# Reading a nanobody interface with a bacterial DUF952 protein

The target is a bacterial DUF952 domain-containing protein: MLIYHVVKKCKWRLCEEGEDYEAESLHTEGFIHCSFQFQLEDVLRRYFADERKVIILHVNSFLLRSEIIVEPATNGEFYPHVYGRINRSAIIKVEERTIFFDAREF

The starting binder is a nanobody (VHH): EVQLVESGGGLVQPGGSLRLSCAASGFTLSDYYINWVRQAPGKGLEWIGRIFDDGSTRYNPSLQSLVTISRDNSKNTLYLQMNSLRAEDTATYYCARLEDFNPPKSYWGQGTTVTVSS

Backbone model:
Amino acid sequence: MLIYHVVKKCKWRLCEEGEDYEAESLHTEGFIHCSFQFQLEDVLRRYFADERKVIILHVNSFLLRSEIIVEPATNGEFYPHVYGRINRSAIIKVEERTIFFDAREF
Amino acid sequence: EVQLVESGGGLVQPGGSLRLSCAASGFTLSDYYINWVRQAPGKGLEWIGRIFDDGSTRYNPSLQSLVTISRDNSKNTLYLQMNSLRAEDTATYYCARLEDFNPPKSYWGQGTTVTVSS
């Protein structure tokens, strides 16, 4: 099953060489924020509308070494939370996505 | 206005115990997930644990034997009990209501400082 992690391009570039992936939330919340496919567009609209481009990590949950816990977020929706670093072998695709949402138009 | 105010920090000897408080105002604690986070001098943030809206808890595995999070809903106050304190536990301790995803709307207290020194 695929889960998705959205990250700013500059942060992904810093993590490219030789290290498992981690995000700031691992240190403040204990987990890395991920999404199911049906949640991805809403996440982009709500949290990344001001970005021109983002990186979307396609993560194979079967290959992931860290525990996934499906938990409700503040909005009441259930999201896959990764409690640990994301091993590079679980990242099956690194997608650069151009953001077309105009936050001023909602 | 959403506010979190930590208290109960101070100087404590190694091996000692301390209970920190986090008083919430402007929202009901049991409607949200609240995290405890600490920052040692010159170090990055370290997640301690979280209490969920239903009162269940989850802890950083490296700290799990040393800490307990509890909540008193009648006082809208969260607690962090710390035992067997060591010099490496010297830090500023924060409670935080973190919104989803790259928390663009996060609410942090100003922190309370714990110094563990012999």

Numbering runs sequentially along each chain and follows no antibody scheme. The site takes in the target's His27 to His33, a nonpolar patch around Val43, Tyr47 and Phe48, and the stretch from Ile69 to Thr74 with nearby Tyr83. All structures and effects on binding here are computational predictions, not experimental measurements.

Each step mutates the template, the best nanobody so far, which is replaced only when a variant ranks higher.

## The CDR3 and CDR2 loops

Step 1 makes Phe101Tyr in CDR3, where the phenylalanine rests against the target's His33, Val43 and Tyr47. The ranking is essentially unchanged, so Phe101 stays. Tyrosine adds contacts with target Val6 and Phe48 and a hydrogen bond to the His33 backbone. Binder Asp100 loses its bond to target Thr74, which may offset these gains.

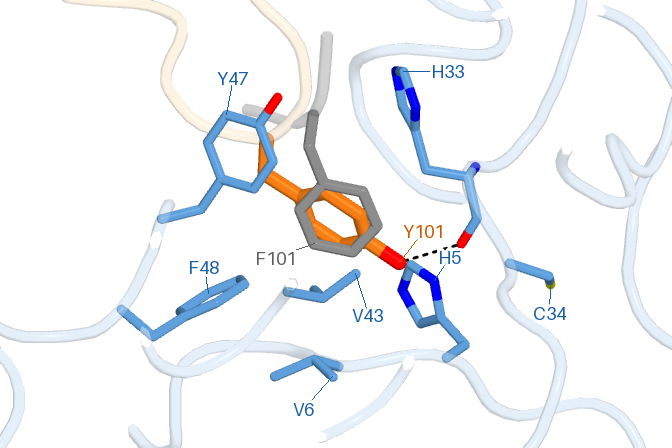
Phe101Tyr near target Val6, His33, Val43 and Tyr47, with the old side chain gray, the new one orange and target residues blue. Only one of the repeated predictions is pictured each time, with dashes for its possible hydrogen bonds; the text follows the consensus of the predictions, so the two can differ.

Step 2, Asp53Asn, alters a CDR2 residue with no lasting target contact. The modelled interface improves greatly, and Asn53 enters the template. The asparagine makes no steady contact either, although binder Asn102 now meets target Tyr47. The contacts do not explain so large a gain; shedding a negative charge may help at a site bearing several glutamates.

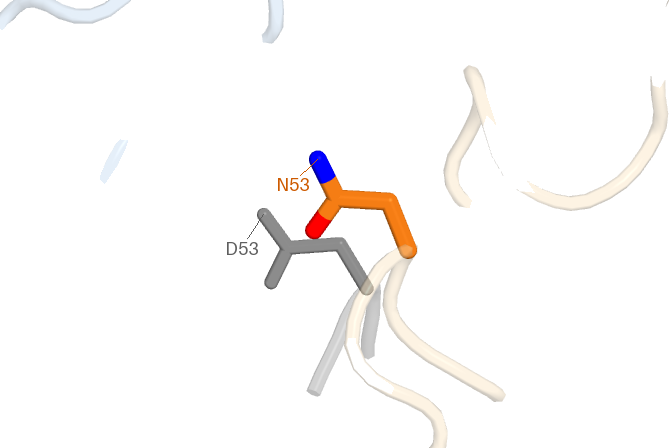
Asp53Asn, with no target residue near enough to draw.

Step 3 is Arg50Gly. This CDR2 arginine forms a salt bridge with target Glu71, lies against Phe31, and hydrogen-bonds to Tyr83 and the Glu29 backbone. The variant is predicted to bind far more weakly and is dropped. Glycine keeps none of these contacts, and binder Tyr33 shifts from target Pro72 and Ala73 to Glu29. The arginine probably ties together two parts of the site.

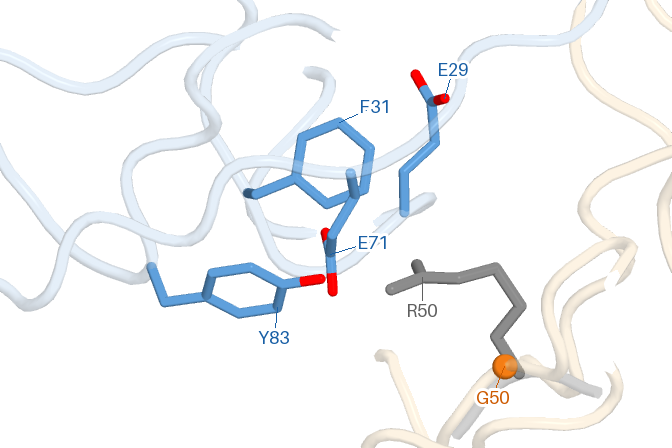
Arg50Gly with target Glu29, Phe31, Glu71 and Tyr83.

In step 4, Leu98Ile changes a CDR3 residue that sits against target Thr28 and Glu29. It ranks higher, and Ile98 is carried forward. Isoleucine touches the same pair, while binder Asp100 gains a hydrogen bond to target Tyr47 and binder Phe101 trades target Tyr79 for Phe48. Branching closer to the backbone may settle the loop more favorably.

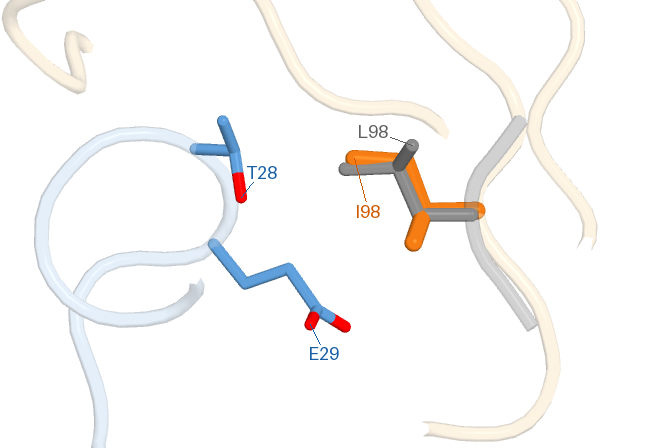
Leu98Ile beside target Thr28 and Glu29.

Step 5 tries Arg50Asn, replacing the side chain that links target Glu29, Phe31, Glu71 and Tyr83. This variant ranks far lower, and the template keeps Arg50. No reliable bound arrangement emerges, so its contacts cannot be described. Asparagine is shorter and uncharged, which plausibly makes it a poor substitute.

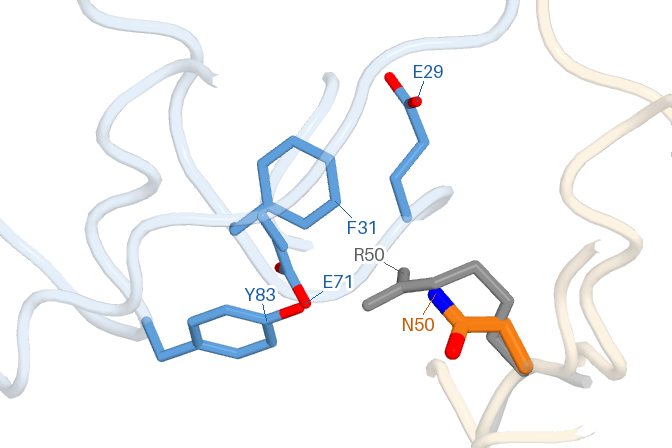
Arg50Asn with target Glu29, Phe31, Glu71 and Tyr83.

## CDR3 on either side of Phe101

Step 6 is Asn102Arg, at a binder residue that touches target Phe48 and hydrogen-bonds to the Tyr47 backbone. The mutation is expected to reduce affinity and is not kept. Arginine retains the backbone bond and forms salt bridges with target Asp50 and Glu51, but it also approaches the positive Lys8. That repulsion, along with rearranged CDR3 contacts, may outweigh the new charge pairs.

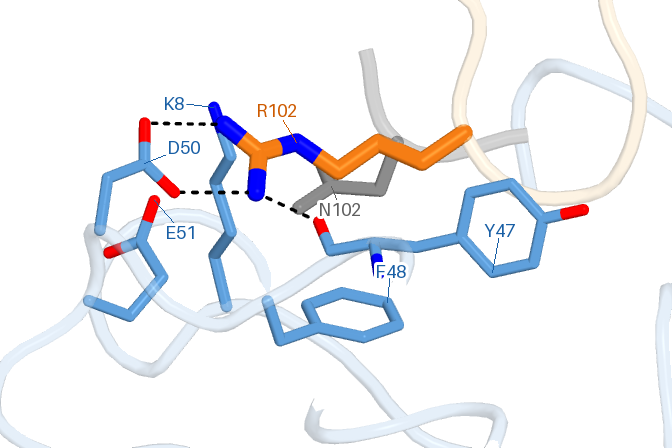
Asn102Arg among target Lys8, Tyr47, Phe48, Asp50 and Glu51.

Step 7 makes Ile98Ala at the contact with target Thr28 and Glu29. The modelled interface deteriorates, so Ile98 remains. Alanine only grazes Glu29, and binder Asp100 and Asn102 both lose hydrogen bonds to target Tyr47. Bulk here probably fills space against the target and supports the rest of the loop.

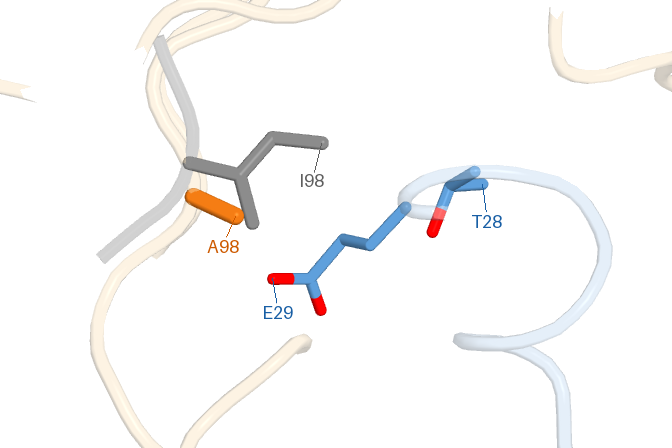
Ile98Ala beside target Thr28 and Glu29.

Step 8, Asn102Met, replaces the amide side chain next to target Tyr47 and Phe48. It is predicted to impair binding and is set aside. Methionine leans on Tyr47, but the backbone hydrogen bond and Phe48 contact disappear, as does the bond from binder Asp100 to Tyr47. Taken with the arginine result, this suggests that a compact polar residue fits better than a long one.

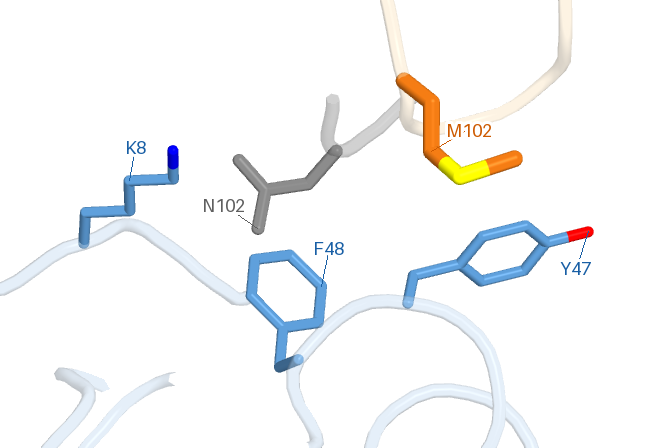
Asn102Met with target Lys8, Tyr47 and Phe48.

## Around the target's Glu71 and Pro72

Step 9 is Phe52Ala in CDR2, where the ring only brushes target Glu71. The variant ranks lower, leaving the template as it was. Alanine has no steady target contact, and its neighbors lose some of theirs: binder Tyr33 no longer bonds to target Pro72, and binder Arg50 lets go of target Glu29 and Phe31. The ring may hold these neighbors in position.

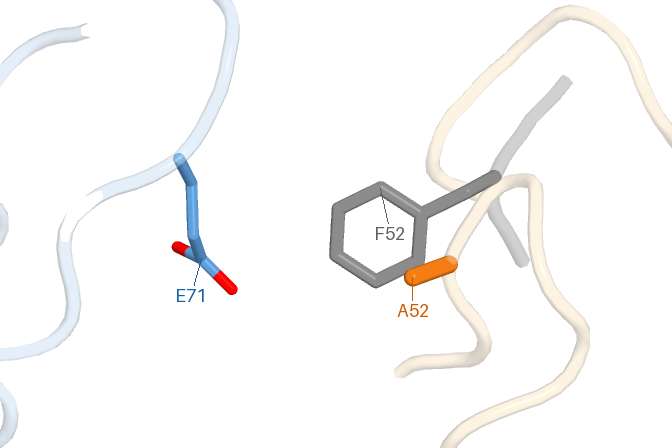
Phe52Ala near target Glu71.

Step 10 combines Tyr33His in CDR1 with Pro104Glu in CDR3. The tyrosine lies along target Pro72, Ala73 and Thr74 and bonds to the Pro72 backbone, whereas binder Pro104 has no stable partner. The variant is predicted to bind more tightly, and both mutations join the template. Histidine preserves the backbone bond and the Ala73 and Thr74 contacts, while Glu104 forms a salt bridge with target Lys8. Binder Asp100 also moves from target Tyr47 to Ala73 and Thr74. The new charge pair is a plausible contributor, but neither mutation is tested alone.

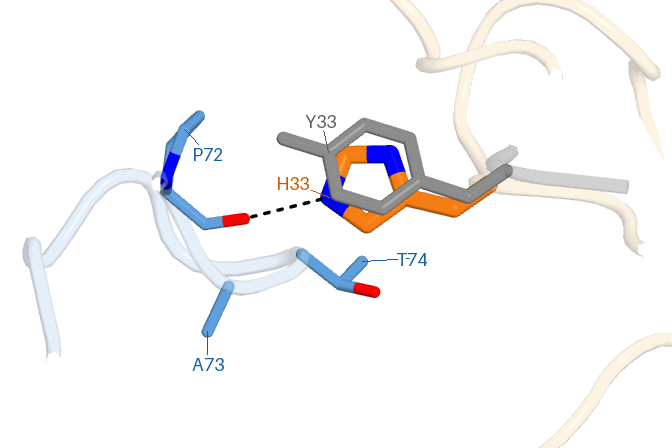
Tyr33His alongside target Pro72, Ala73 and Thr74.

Step 11 applies Arg50Asn to this updated template, in which arginine still engages target Glu29, Phe31, Glu71 and Tyr83. Predicted binding is weaker, and Arg50 is retained. Asparagine just skims Glu29 and Phe31, without the salt bridge or hydrogen bonds. Binder Glu104 gains a bridge to target Lys11, apparently too little to compensate.

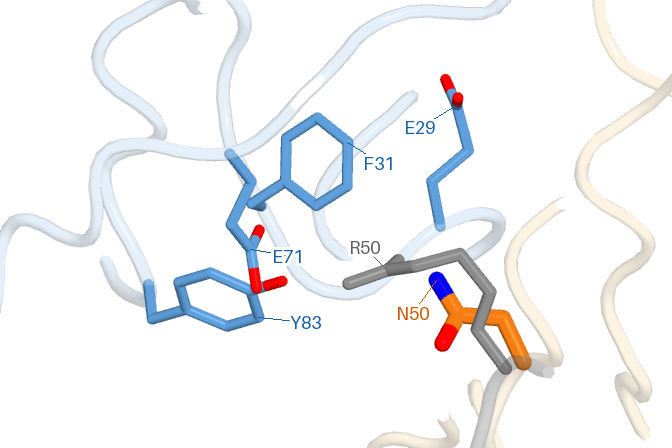
Arg50Asn with target Glu29, Phe31, Glu71 and Tyr83.

Step 12 pairs His33Ser with Arg50Ile, changing both the binder's contact with target Pro72 to Thr74 and its network around Glu71. The modelled interface deteriorates sharply, and neither is kept. Serine scarcely reaches target Pro72 and Thr74, and isoleucine makes only glancing contact with Phe31. Lost polar bonds probably matter, though the cost cannot be divided between the mutations.

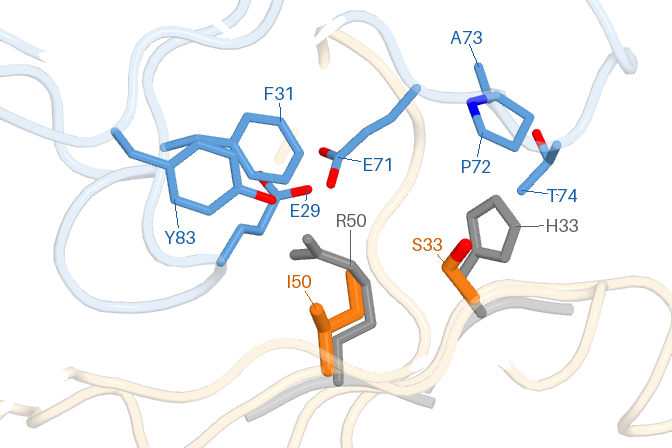
His33Ser and Arg50Ile with target Phe31, Glu71, Pro72, Thr74 and their neighbors.

## The aromatic pocket and the charged contacts

Step 13 makes Asn35Ser and Phe101Ile. Binder Asn35 touches target Glu29, while Phe101 nestles among target His33, Val43, Tyr47 and Tyr79. The combination is expected to reduce affinity greatly and is discarded. Serine hardly meets Thr28 and Glu29, and isoleucine holds only Val43 and Tyr47. Both smaller side chains seem to leave space unfilled.

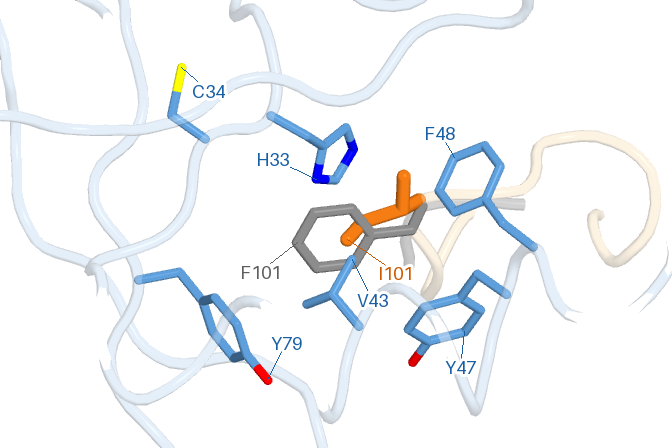
Phe101Ile among target His33, Val43, Tyr47, Phe48 and Tyr79.

In step 14, Arg58Asp reverses the charge of a CDR2 residue that lies across target Ile69 and Tyr83 and forms a salt bridge with Glu71. It ranks far lower, so Arg58 stays. Aspartate hydrogen-bonds to Tyr83 but puts a negative charge beside Glu71. Attraction has probably become repulsion, and the packing of the long side chain is gone too.

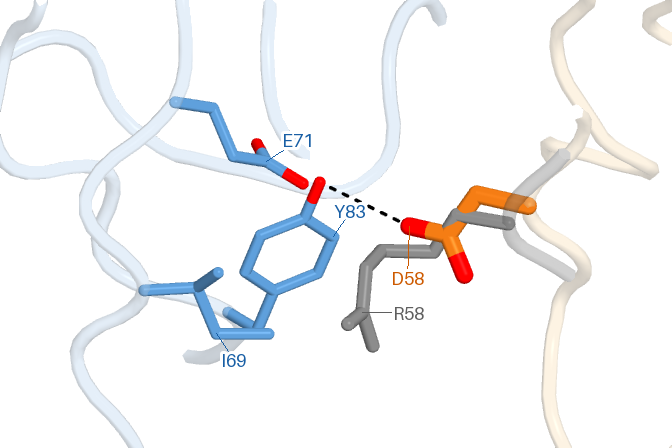
Arg58Asp with target Ile69, Glu71 and Tyr83.

Step 15, Glu104Asp, shortens the binder's partner for target Lys8. Predicted binding is about the same, and the template keeps Glu104. Aspartate forms the same salt bridge, suggesting that this contact tolerates either length of acidic side chain.

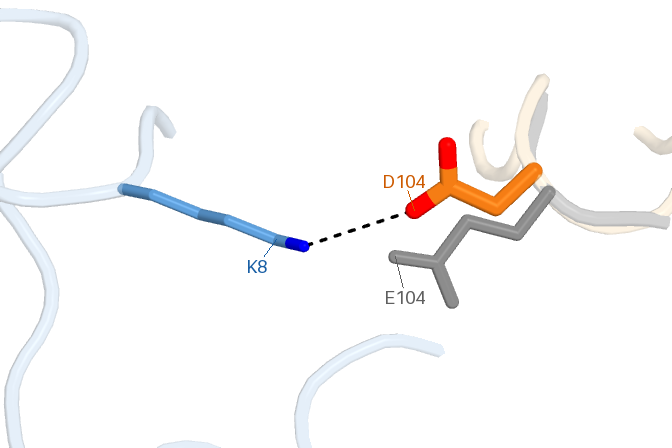
Glu104Asp beside target Lys8.

Step 16 joins Asn35Ser, at the contact with target Glu29, to Phe101Tyr in the aromatic pocket. The variant ranks lower and is not adopted. Serine again makes only marginal contact, while tyrosine bonds to the backbones of target Val6 and His33. The setback is smaller than in step 13, which differs only at position 101, so the pocket appears to prefer a ring to isoleucine. Since Phe101Tyr alone is neutral on the starting design, Asn35Ser is the likelier source of the loss, though it is never tested alone.

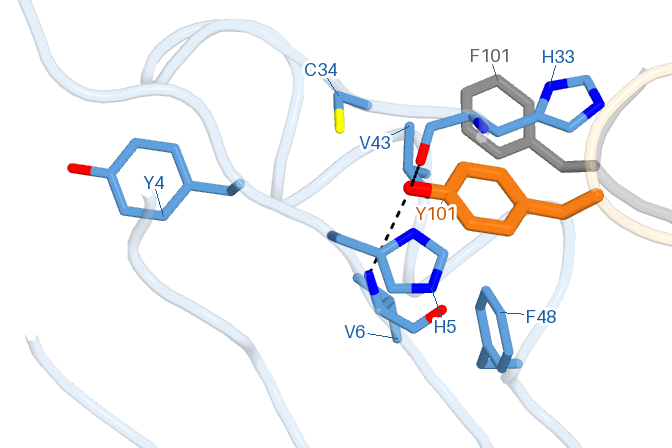
Phe101Tyr with target Val6, His33, Val43 and Phe48.

Step 17 tests Asp100Met with Phe101Tyr. The aspartate touches target Ala73 and hydrogen-bonds to Thr74, and the phenylalanine occupies its pocket. The modelled interface ranks about level, and the template stands. Methionine moves onto target His33, Tyr47 and Tyr79, while tyrosine again bonds to the Val6 and His33 backbones. These gains may roughly balance the lost Thr74 bonds.

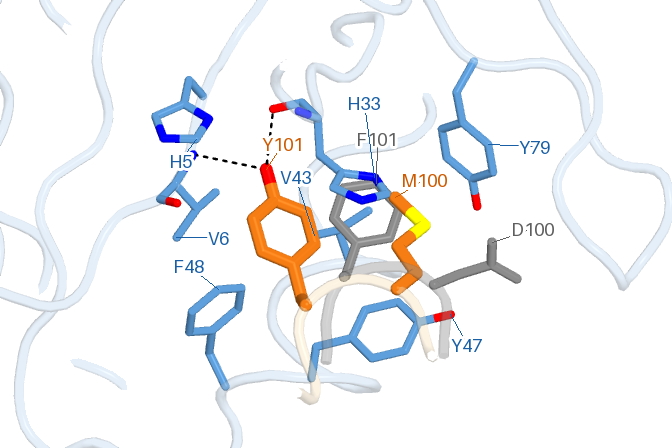
Asp100Met and Phe101Tyr among target Val6, His33, Tyr47 and Tyr79.

## The whole interface

The best design carries Tyr33His, Asp53Asn, Leu98Ile and Pro104Glu. It ranks far higher than the start, and its interface is predicted with confidence.

Its sequence is: EVQLVESGGGLVQPGGSLRLSCAASGFTLSDYHINWVRQAPGKGLEWIGRIFNDGSTRYNPSLQSLVTISRDNSKNTLYLQMNSLRAEDTATYYCARIEDFNPEKSYWGQGTTVTVSS

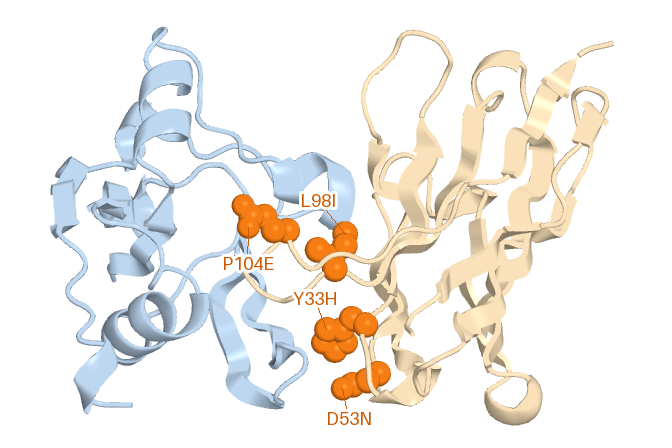
The final complex, with the target pale blue, the binder pale orange and side chains that differ from the start as orange spheres.

The predictions favor arginines at binder positions 50 and 58, both pairing with target Glu71 and contacting Tyr83. They favor an aromatic ring at 101, either phenylalanine or tyrosine, against target His33, Val43 and Tyr47. Isoleucine is preferred at 98, facing target Thr28 and Glu29, and binder Phe52 seems to support its neighbors. Framework residues Val37, Trp47 and Trp108 also meet target Thr28, but their importance is untested.

Elsewhere on the binder, the models prefer neutral asparagine over aspartate at 53, asparagine at 102 and probably at 35, and histidine at 33 together with an acidic residue at 104 facing target Lys8. They argue against a negative charge at 58, long side chains at 102, and smaller replacements at 50, 52, 98 or 101.